Nanobody design against a putative pterin-4-alpha-carbinolamine dehydratase

The target is a putative pterin-4-alpha-carbinolamine dehydratase from Pseudomonadota.

Target sequence: MSPVLAGADRAAALASLSGWVERDDGSSLFREFVFRDFAEAFAFMTQVALAAERLEHHPDWTNRWNRVEITLSTHESGGLTERDIALAHEIDRAAL

Starting nanobody, numbered sequentially along the chain: EVQLVESGGGLVQAGGSLRLSCVASGITFGDGLMAWYRQPPGNERDWVATIFRGVPAYADSVKGRFTVSRDNAKNTLYLQMNSLEPEDTATYYCWDARNGIWGQGTLVTVSS

Backbone model:
């Protein structure tokens, strides 16, 4: 079980991200992505699914046509962990 | 005692290269998240690169020029810095997120 990021370590980890919004009193990260059409949104989700499997950490997400809303959290730990940060990076890469 | 020690910093001319090392003692690296940060003179500490389970991520300002890697057999994290620019001048710090520890830093000065 990955330790919860706290204090200066949490701040350092979050400084590596842009475009992600903290939610749930800082225990989750949220970002919305908008694509040209459904096919692009689904292709993006497919790339994220591959990354999530490699990292053994999975997003909570919804897709409505060309929009994908993604929430990252580590429920079993009760806060953000290194897994949330690593997956956020992979998601951002897939959206390029 | 658990610590991270950075090395490989120094004075280099713009366009040059340096390889930084971060060696752990008192712990063995796993596949957890590790990162490089840098603190330019008079500024806050900025993220440079992260590696988690062999997968790297980079700040936009260093993408394509810097490469992070980890050698668990040598208990060492590396940062290969190519095409250095004066704006890369900073003290570079190694961070192990899982253990919550930072190195003391190694100074890189890039002259024009």
């Amino acid at each position: 079980m990955s330790p919860v990021l706290a204090g200066a370590d949490r701040a350092a980890a979050l400084a590596s991200l842009s475009g992600w919004v903290e939610r749930d009193d800082g225990s989750s990260l949220f970002r919305e992505f908008v694509f040209r059409d459904f096919a692009e949104a689904f292709a993006f989700m497919t790339q994220v699914a591959l990354a999530a499997e490699r990292l053994e950490h999975h997003p909570d997400w919804t897709n409505r046509w060309n929009r994908v809303e993604i929430t990252l959290s580590t429920h079993e730990s009760g806060g953000l962990t290194e897994r949330d940060i690593a997956l956020a990076h992979e998601i951002d890469r897939a959206a390029l | 005692e658990v610590q991270l020690v950075e090395s490989g910093g120094g004075l280099v001319q713009a366009g040059g290269s340096l390889r930084l090392s971060c060696v752990a003692s008192g712990i063995t690296f796993g596949d957890g998240l590790m990162a490089w940060y840098r603190q330019p003179p008079g500024n806050e500490r900025d993220w440079v690169a992260t590696i988690f389970r062999g997968v790297p991520a980079y700040a936009d300002s260093v993408k394509g020029r810097f490469t992070v890697s980890r050698d668990n057999a040598k208990n060492t994290l590396y940062l290969q810095m190519n095409s250095l620019e004066p704006e890369d001048t900073a003290t570079y710090y190694c961070w192990d997120a899982r253990n919550g520890i930072w190195g003391q830093g190694t100074l890189v000065t890039v002259s024009s």

All structures and binding outcomes here are computed predictions, not measurements.

The first variant, T50H/P56D/A57Y, changes the binder's CDR2, where Thr50 and Ala57 rest against the target's His89 and Pro56 makes a backbone hydrogen bond with the target's Arg93. This variant is one to drop, as it is predicted to bind far worse than its parent, the starting design. It cannot be placed reliably on the target. Two larger rings may crowd His89, but the three mutations cannot be judged separately.

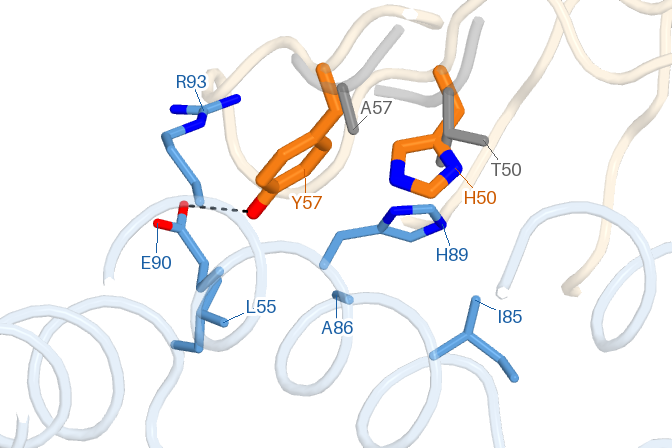
A57Y and T50H near target His89, Glu90 and Arg93, with old side chains gray, new ones orange and target residues blue. In every panel, a dashed line is a polar contact in that particular model; only those that persist from model to model count as bonds in the text.

G100F replaces a CDR3 glycine that only grazes the target's Asp9. The binding outlook is likely negative, by a large margin. No dependable complex emerges. A phenyl ring may not fit beside Asp9, or the loop may need glycine's flexibility.

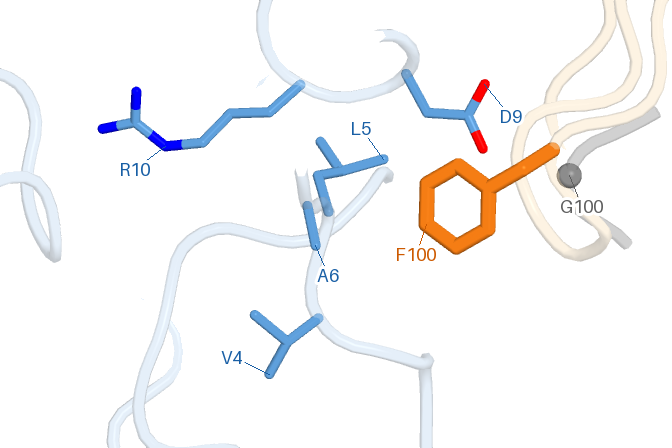
G100F overlaid on the parent's pose, near target Leu5, Asp9 and Arg10.

F52M alters the CDR2 phenylalanine that lies against the target's Leu55, Glu82 and Ala86. The mutation pushes predicted binding sharply downward, and the binder's position becomes uncertain. Methionine is also hydrophobic, so the loss suggests that this patch needs the flat, rigid shape of a ring.

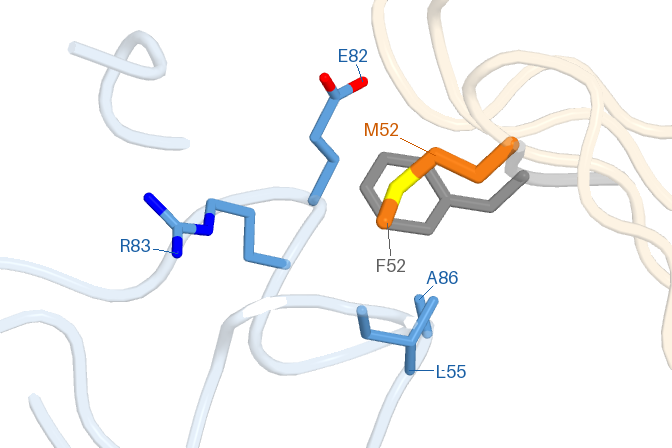
F52M among target Leu55, Glu82, Arg83 and Ala86.

V55H/A57T/W95K spans two loops. In CDR2, Val55 touches the target's Glu90 and Ala57 its His89, while in CDR3, Trp95 hydrogen-bonds to the target's Asp9 and lies against Asp9 and Ala13. Applied to the parent, the set strongly disfavors binding in the prediction, leaving no trustworthy pose. Lysine could pair with Asp9 but lacks the indole's broad surface, which is a plausible cost, though the other mutations may contribute.

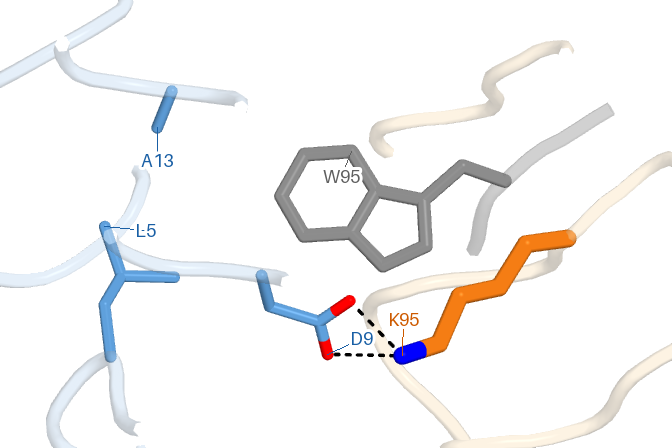
W95K beside target Leu5, Asp9 and Ala13.

In G32E/V55T/R98K, the binder's Gly32 in CDR1 skims the target's Glu82, and Val55 touches Glu90. Arg98 in CDR3 forms a salt bridge with Glu82 and leans on the target's Pro3. The variant is expected to lose a great deal of affinity, and its placement is unresolved. A new acid near Glu82 could be repelled, and lysine may not reproduce arginine's geometry, but neither idea is tested alone.

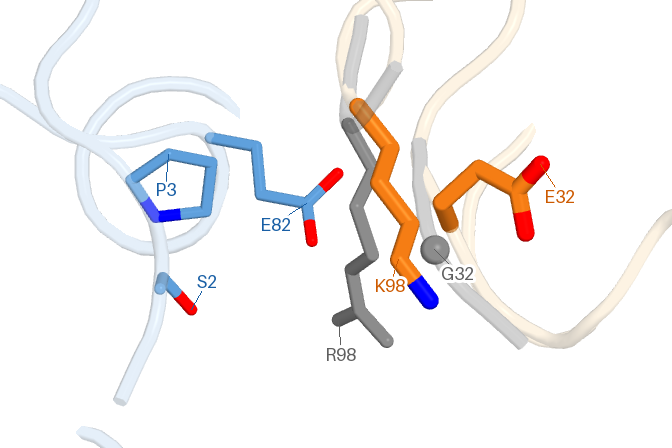
R98K and G32E near target Ser2, Pro3 and Glu82.

A57W enlarges the CDR2 alanine whose only partner is the target's His89. This mutation tends to improve modelled binding, and by a large amount. Trp57 spreads across the target's Ala86, His89 and Glu90 and hydrogen-bonds to Glu90. The indole probably covers helix surface that a methyl group cannot reach, while its NH suits the neighboring acid. This variant becomes the parent.

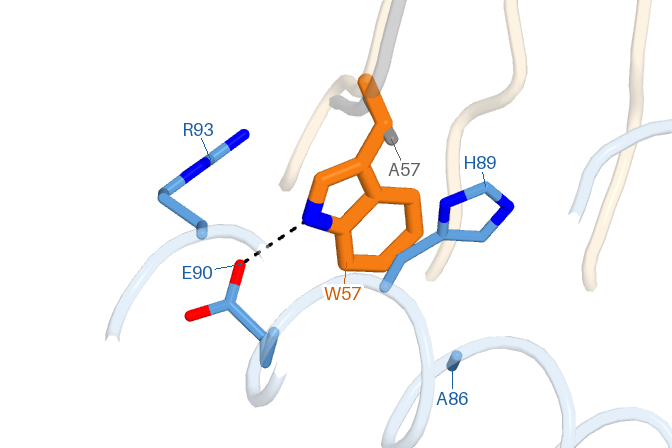
A57W alongside target Ala86, His89, Glu90 and Arg93.

A97W makes the same substitution in CDR3, where Ala97 has only glancing contact with the target's Leu5. The variant is a drop, with much weaker predicted binding. Trp97 reaches the target's Leu5, Ala13, Thr81, Glu82 and Ile85, but the binder's Trp95 loses its hydrogen bond to Asp9. The new ring seems to gain its contacts by disturbing an existing anchor, so more contact need not mean a better fit.

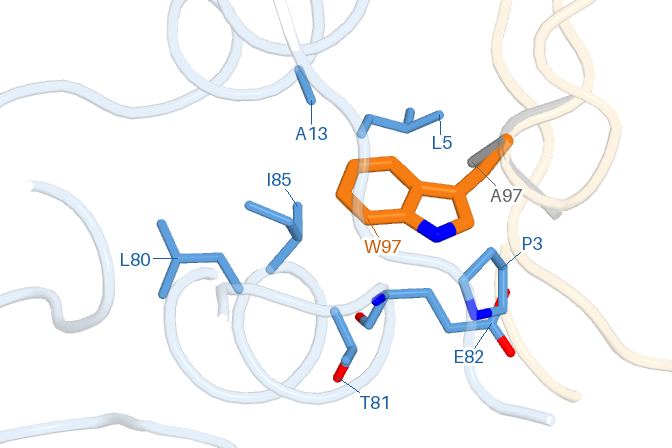
A97W near target Leu5, Ala13, Thr81, Glu82 and Ile85.

F52L returns to the binder's ring against target Leu55, Glu82 and Ala86. Here the binding outlook is likely to be strongly negative. The model finds no convincing arrangement for the pair. Leucine fares like methionine, which strengthens the inference that hydrophobicity alone is not enough at this position.

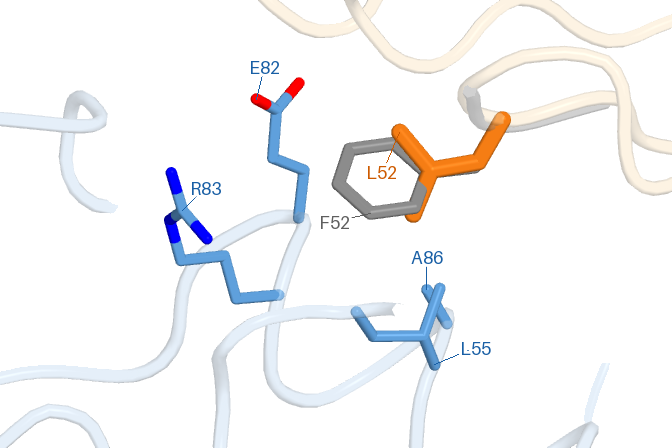
F52L superposed on the parent's pose, with target Leu55, Glu82, Arg83 and Ala86.

G54S/V55T/W57A lies wholly in CDR2. Gly54 has no lasting partner, Val55 now only brushes the target's Arg54, Glu90 and Arg93, and Trp57 covers Ala86, His89 and Glu90, with a hydrogen bond to the last. Together the mutations drive computed binding steeply downward, and the docking becomes unreliable. Undoing the earlier tryptophan gain is the likeliest cause, although the other changes may add to it.

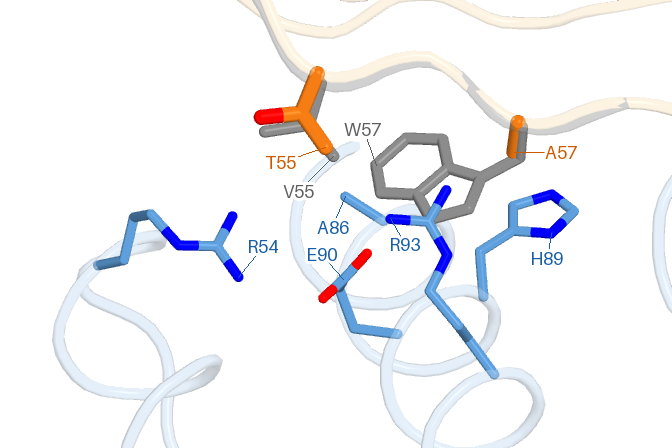
W57A and V55T overlaid on the parent's pose, near target Ala86, His89, Glu90 and Arg93.

L33Q changes a CDR1 leucine that nestles against the target's Glu82 and Ile85 and makes a backbone hydrogen bond with Glu82. Applied to the parent, it is predicted to disfavor binding heavily. No credible pose remains. Glutamine has the same backbone groups, so the likely problem is a polar amide where a nonpolar side chain met Ile85.

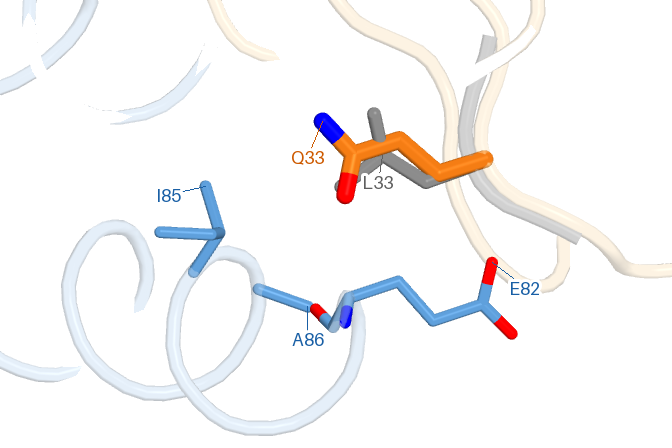
L33Q set on the parent's pose, beside target Glu82, Ile85 and Ala86.

G54S, now on its own, changes the CDR2 glycine that makes no consistent contact. The variant is expected to keep about the affinity of the parent. Ser54 also stays clear of the target, while the binder's Arg53 shifts its hydrogen bond from the backbone of target Leu55 to that of Arg54. This looks like an even trade, and it suggests serine was not the main problem in the earlier triple. The parent keeps Gly54.

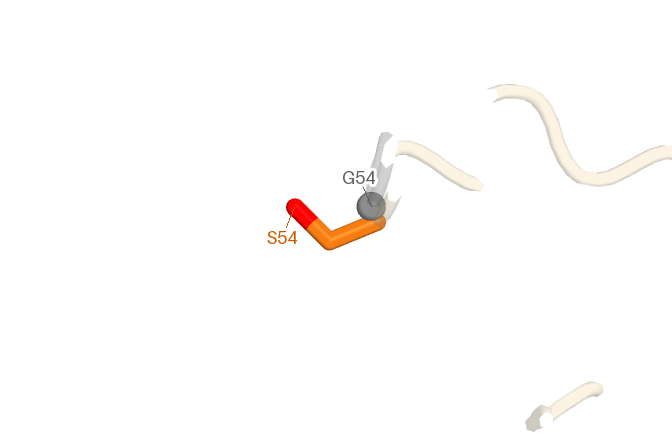
G54S, with no target residue close enough to be drawn.

M34N/F52Y/A97S touches all three loops. The binder's Met34 has no regular contact, Phe52 sits against target Leu55, Glu82 and Ala86, and Ala97 grazes Leu5. This combination tends to improve predicted binding. Asn34 remains out of contact, Tyr52 keeps the same partners, and Ser97 gains a hydrogen bond to Glu82. The binder's Arg98 now also lies against Glu82, and its Arg53 is no longer close to the like-charged target Arg83. Better polar pairing may explain the gain, but no single mutation can be credited. All three pass into the new parent.

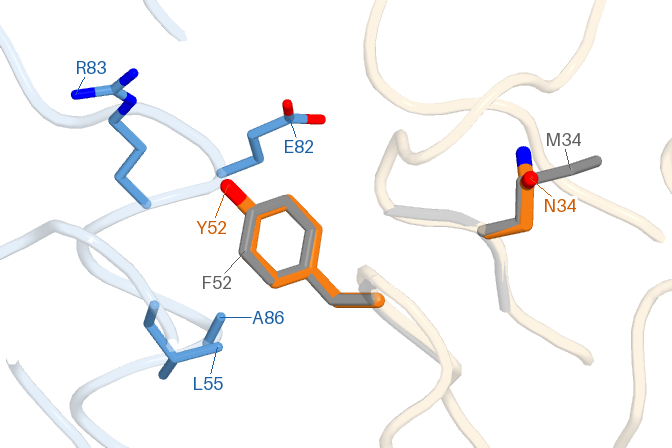
F52Y and M34N, with target Leu55, Glu82, Arg83 and Ala86.

Y52F/W95L/S97R alters the binder's ring against target Leu55, Glu82 and Ala86, the tryptophan that bonds to Asp9 and touches Ala13, and the serine that bonds to Glu82. It is another drop, predicted to bind far worse, with no well-defined complex. Phenylalanine served in earlier parents, so suspicion falls on CDR3. Leucine cannot hydrogen-bond to Asp9 through its side chain, and arginine may be too large at 97.

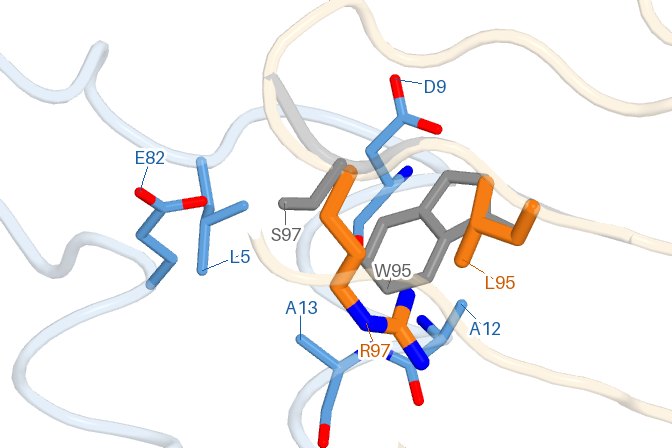
S97R and W95L superposed on the parent's pose, near target Asp9, Ala13 and Glu82.

In G32N/V55L/P56A, the binder's Gly32 lightly touches target Glu82, Val55 skims Glu90 and Arg93, and Pro56 makes its backbone hydrogen bond with Arg93. The binding outlook is likely neutral. Asn32 stays marginal and the binder's Leu55 settles against target Leu55 and Glu90, but Ala56 loses touch with the target and Arg98 no longer lies against Glu82, though its salt bridge remains. Gains and losses may cancel, and the parent is unchanged.

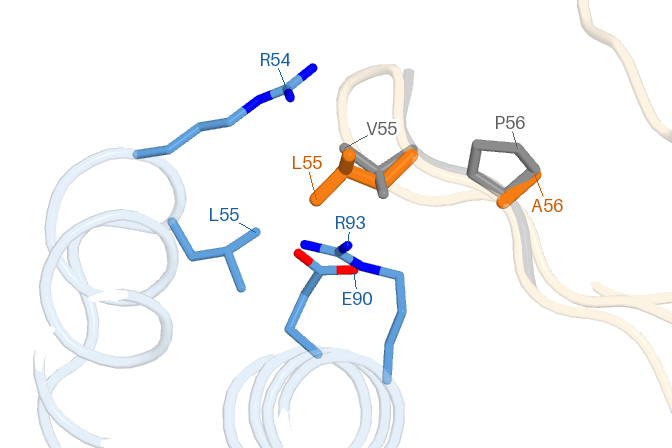
V55L and P56A near target Arg54, Leu55, Glu90 and Arg93.

Y52I/S97D/R98K changes three binder residues that meet the target's Glu82. Tyr52 also touches Leu55 and Ala86, Ser97 supplies a hydrogen bond, and Arg98 forms the salt bridge and contacts Pro3. The set sends predicted binding far downward, and the pose is left in doubt. Losing the ring fits the earlier results at 52, and aspartate would probably repel Glu82, but the share of each mutation is unknown.

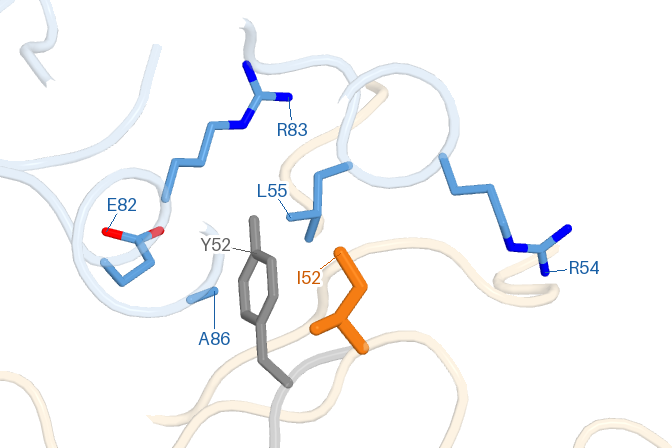
Y52I beside target Leu55, Glu82, Arg83 and Ala86.

V55I adds a carbon to the CDR2 valine that sits at the fringe of target Glu90 and Arg93. Applied to the parent, it is essentially binding-neutral in the model. Ile55 only brushes those residues and the target's Leu55, probably too lightly to matter. Val55 stays.

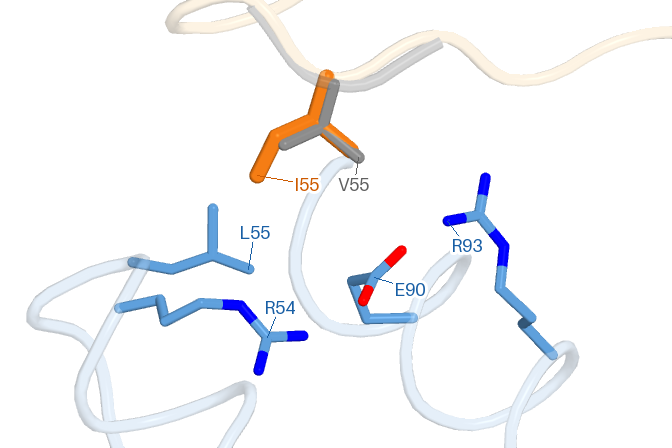
V55I near target Arg54, Leu55, Glu90 and Arg93.

The best design overall is the starting nanobody with M34N/F52Y/A57W/A97S. It is predicted to bind far better than the start, and its interface is modelled with confidence.

Final sequence: EVQLVESGGGLVQAGGSLRLSCVASGITFGDGLNAWYRQPPGNERDWVATIYRGVPWYADSVKGRFTVSRDNAKNTLYLQMNSLEPEDTATYYCWDSRNGIWGQGTLVTVSS

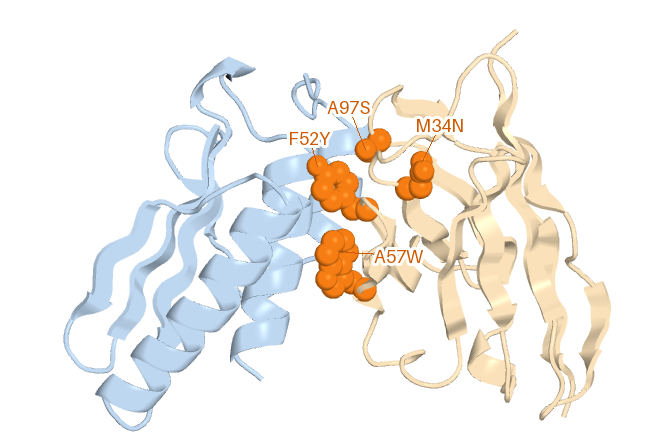
The final complex, with the target pale blue, the binder pale orange and side chains that differ from the start as orange spheres.

The predictions favor a binder that covers the target helix running from Glu82 to Arg93. Tryptophan at binder position 57, over Ala86, His89 and Glu90, is the clearest single gain. They also favor phenylalanine or tyrosine at 52, against Leu55 and Ala86, and a nonpolar leucine at 33, against Ile85.

The target's acids appear to want hydrogen-bond donors and positive charge. Glu82 pairs with the binder's Ser97 and Arg98, Glu56 with Arg53, and Asp9 with Trp95 and the framework's Trp102. Arg98 and Trp95 are replaced only in combinations, all much worse in the model, so keeping them is prudent though not separately established. The framework's Tyr37, at target Ala12, and Trp47, at Ser16 and His89, also contribute contacts but are never varied.

Binder positions 54 and 55 accept serine and isoleucine, respectively, without predicted benefit. The predictions argue against aliphatic side chains at 52, glutamine at 33, large rings at 97 or 100 and, more tentatively, new acids facing Glu82.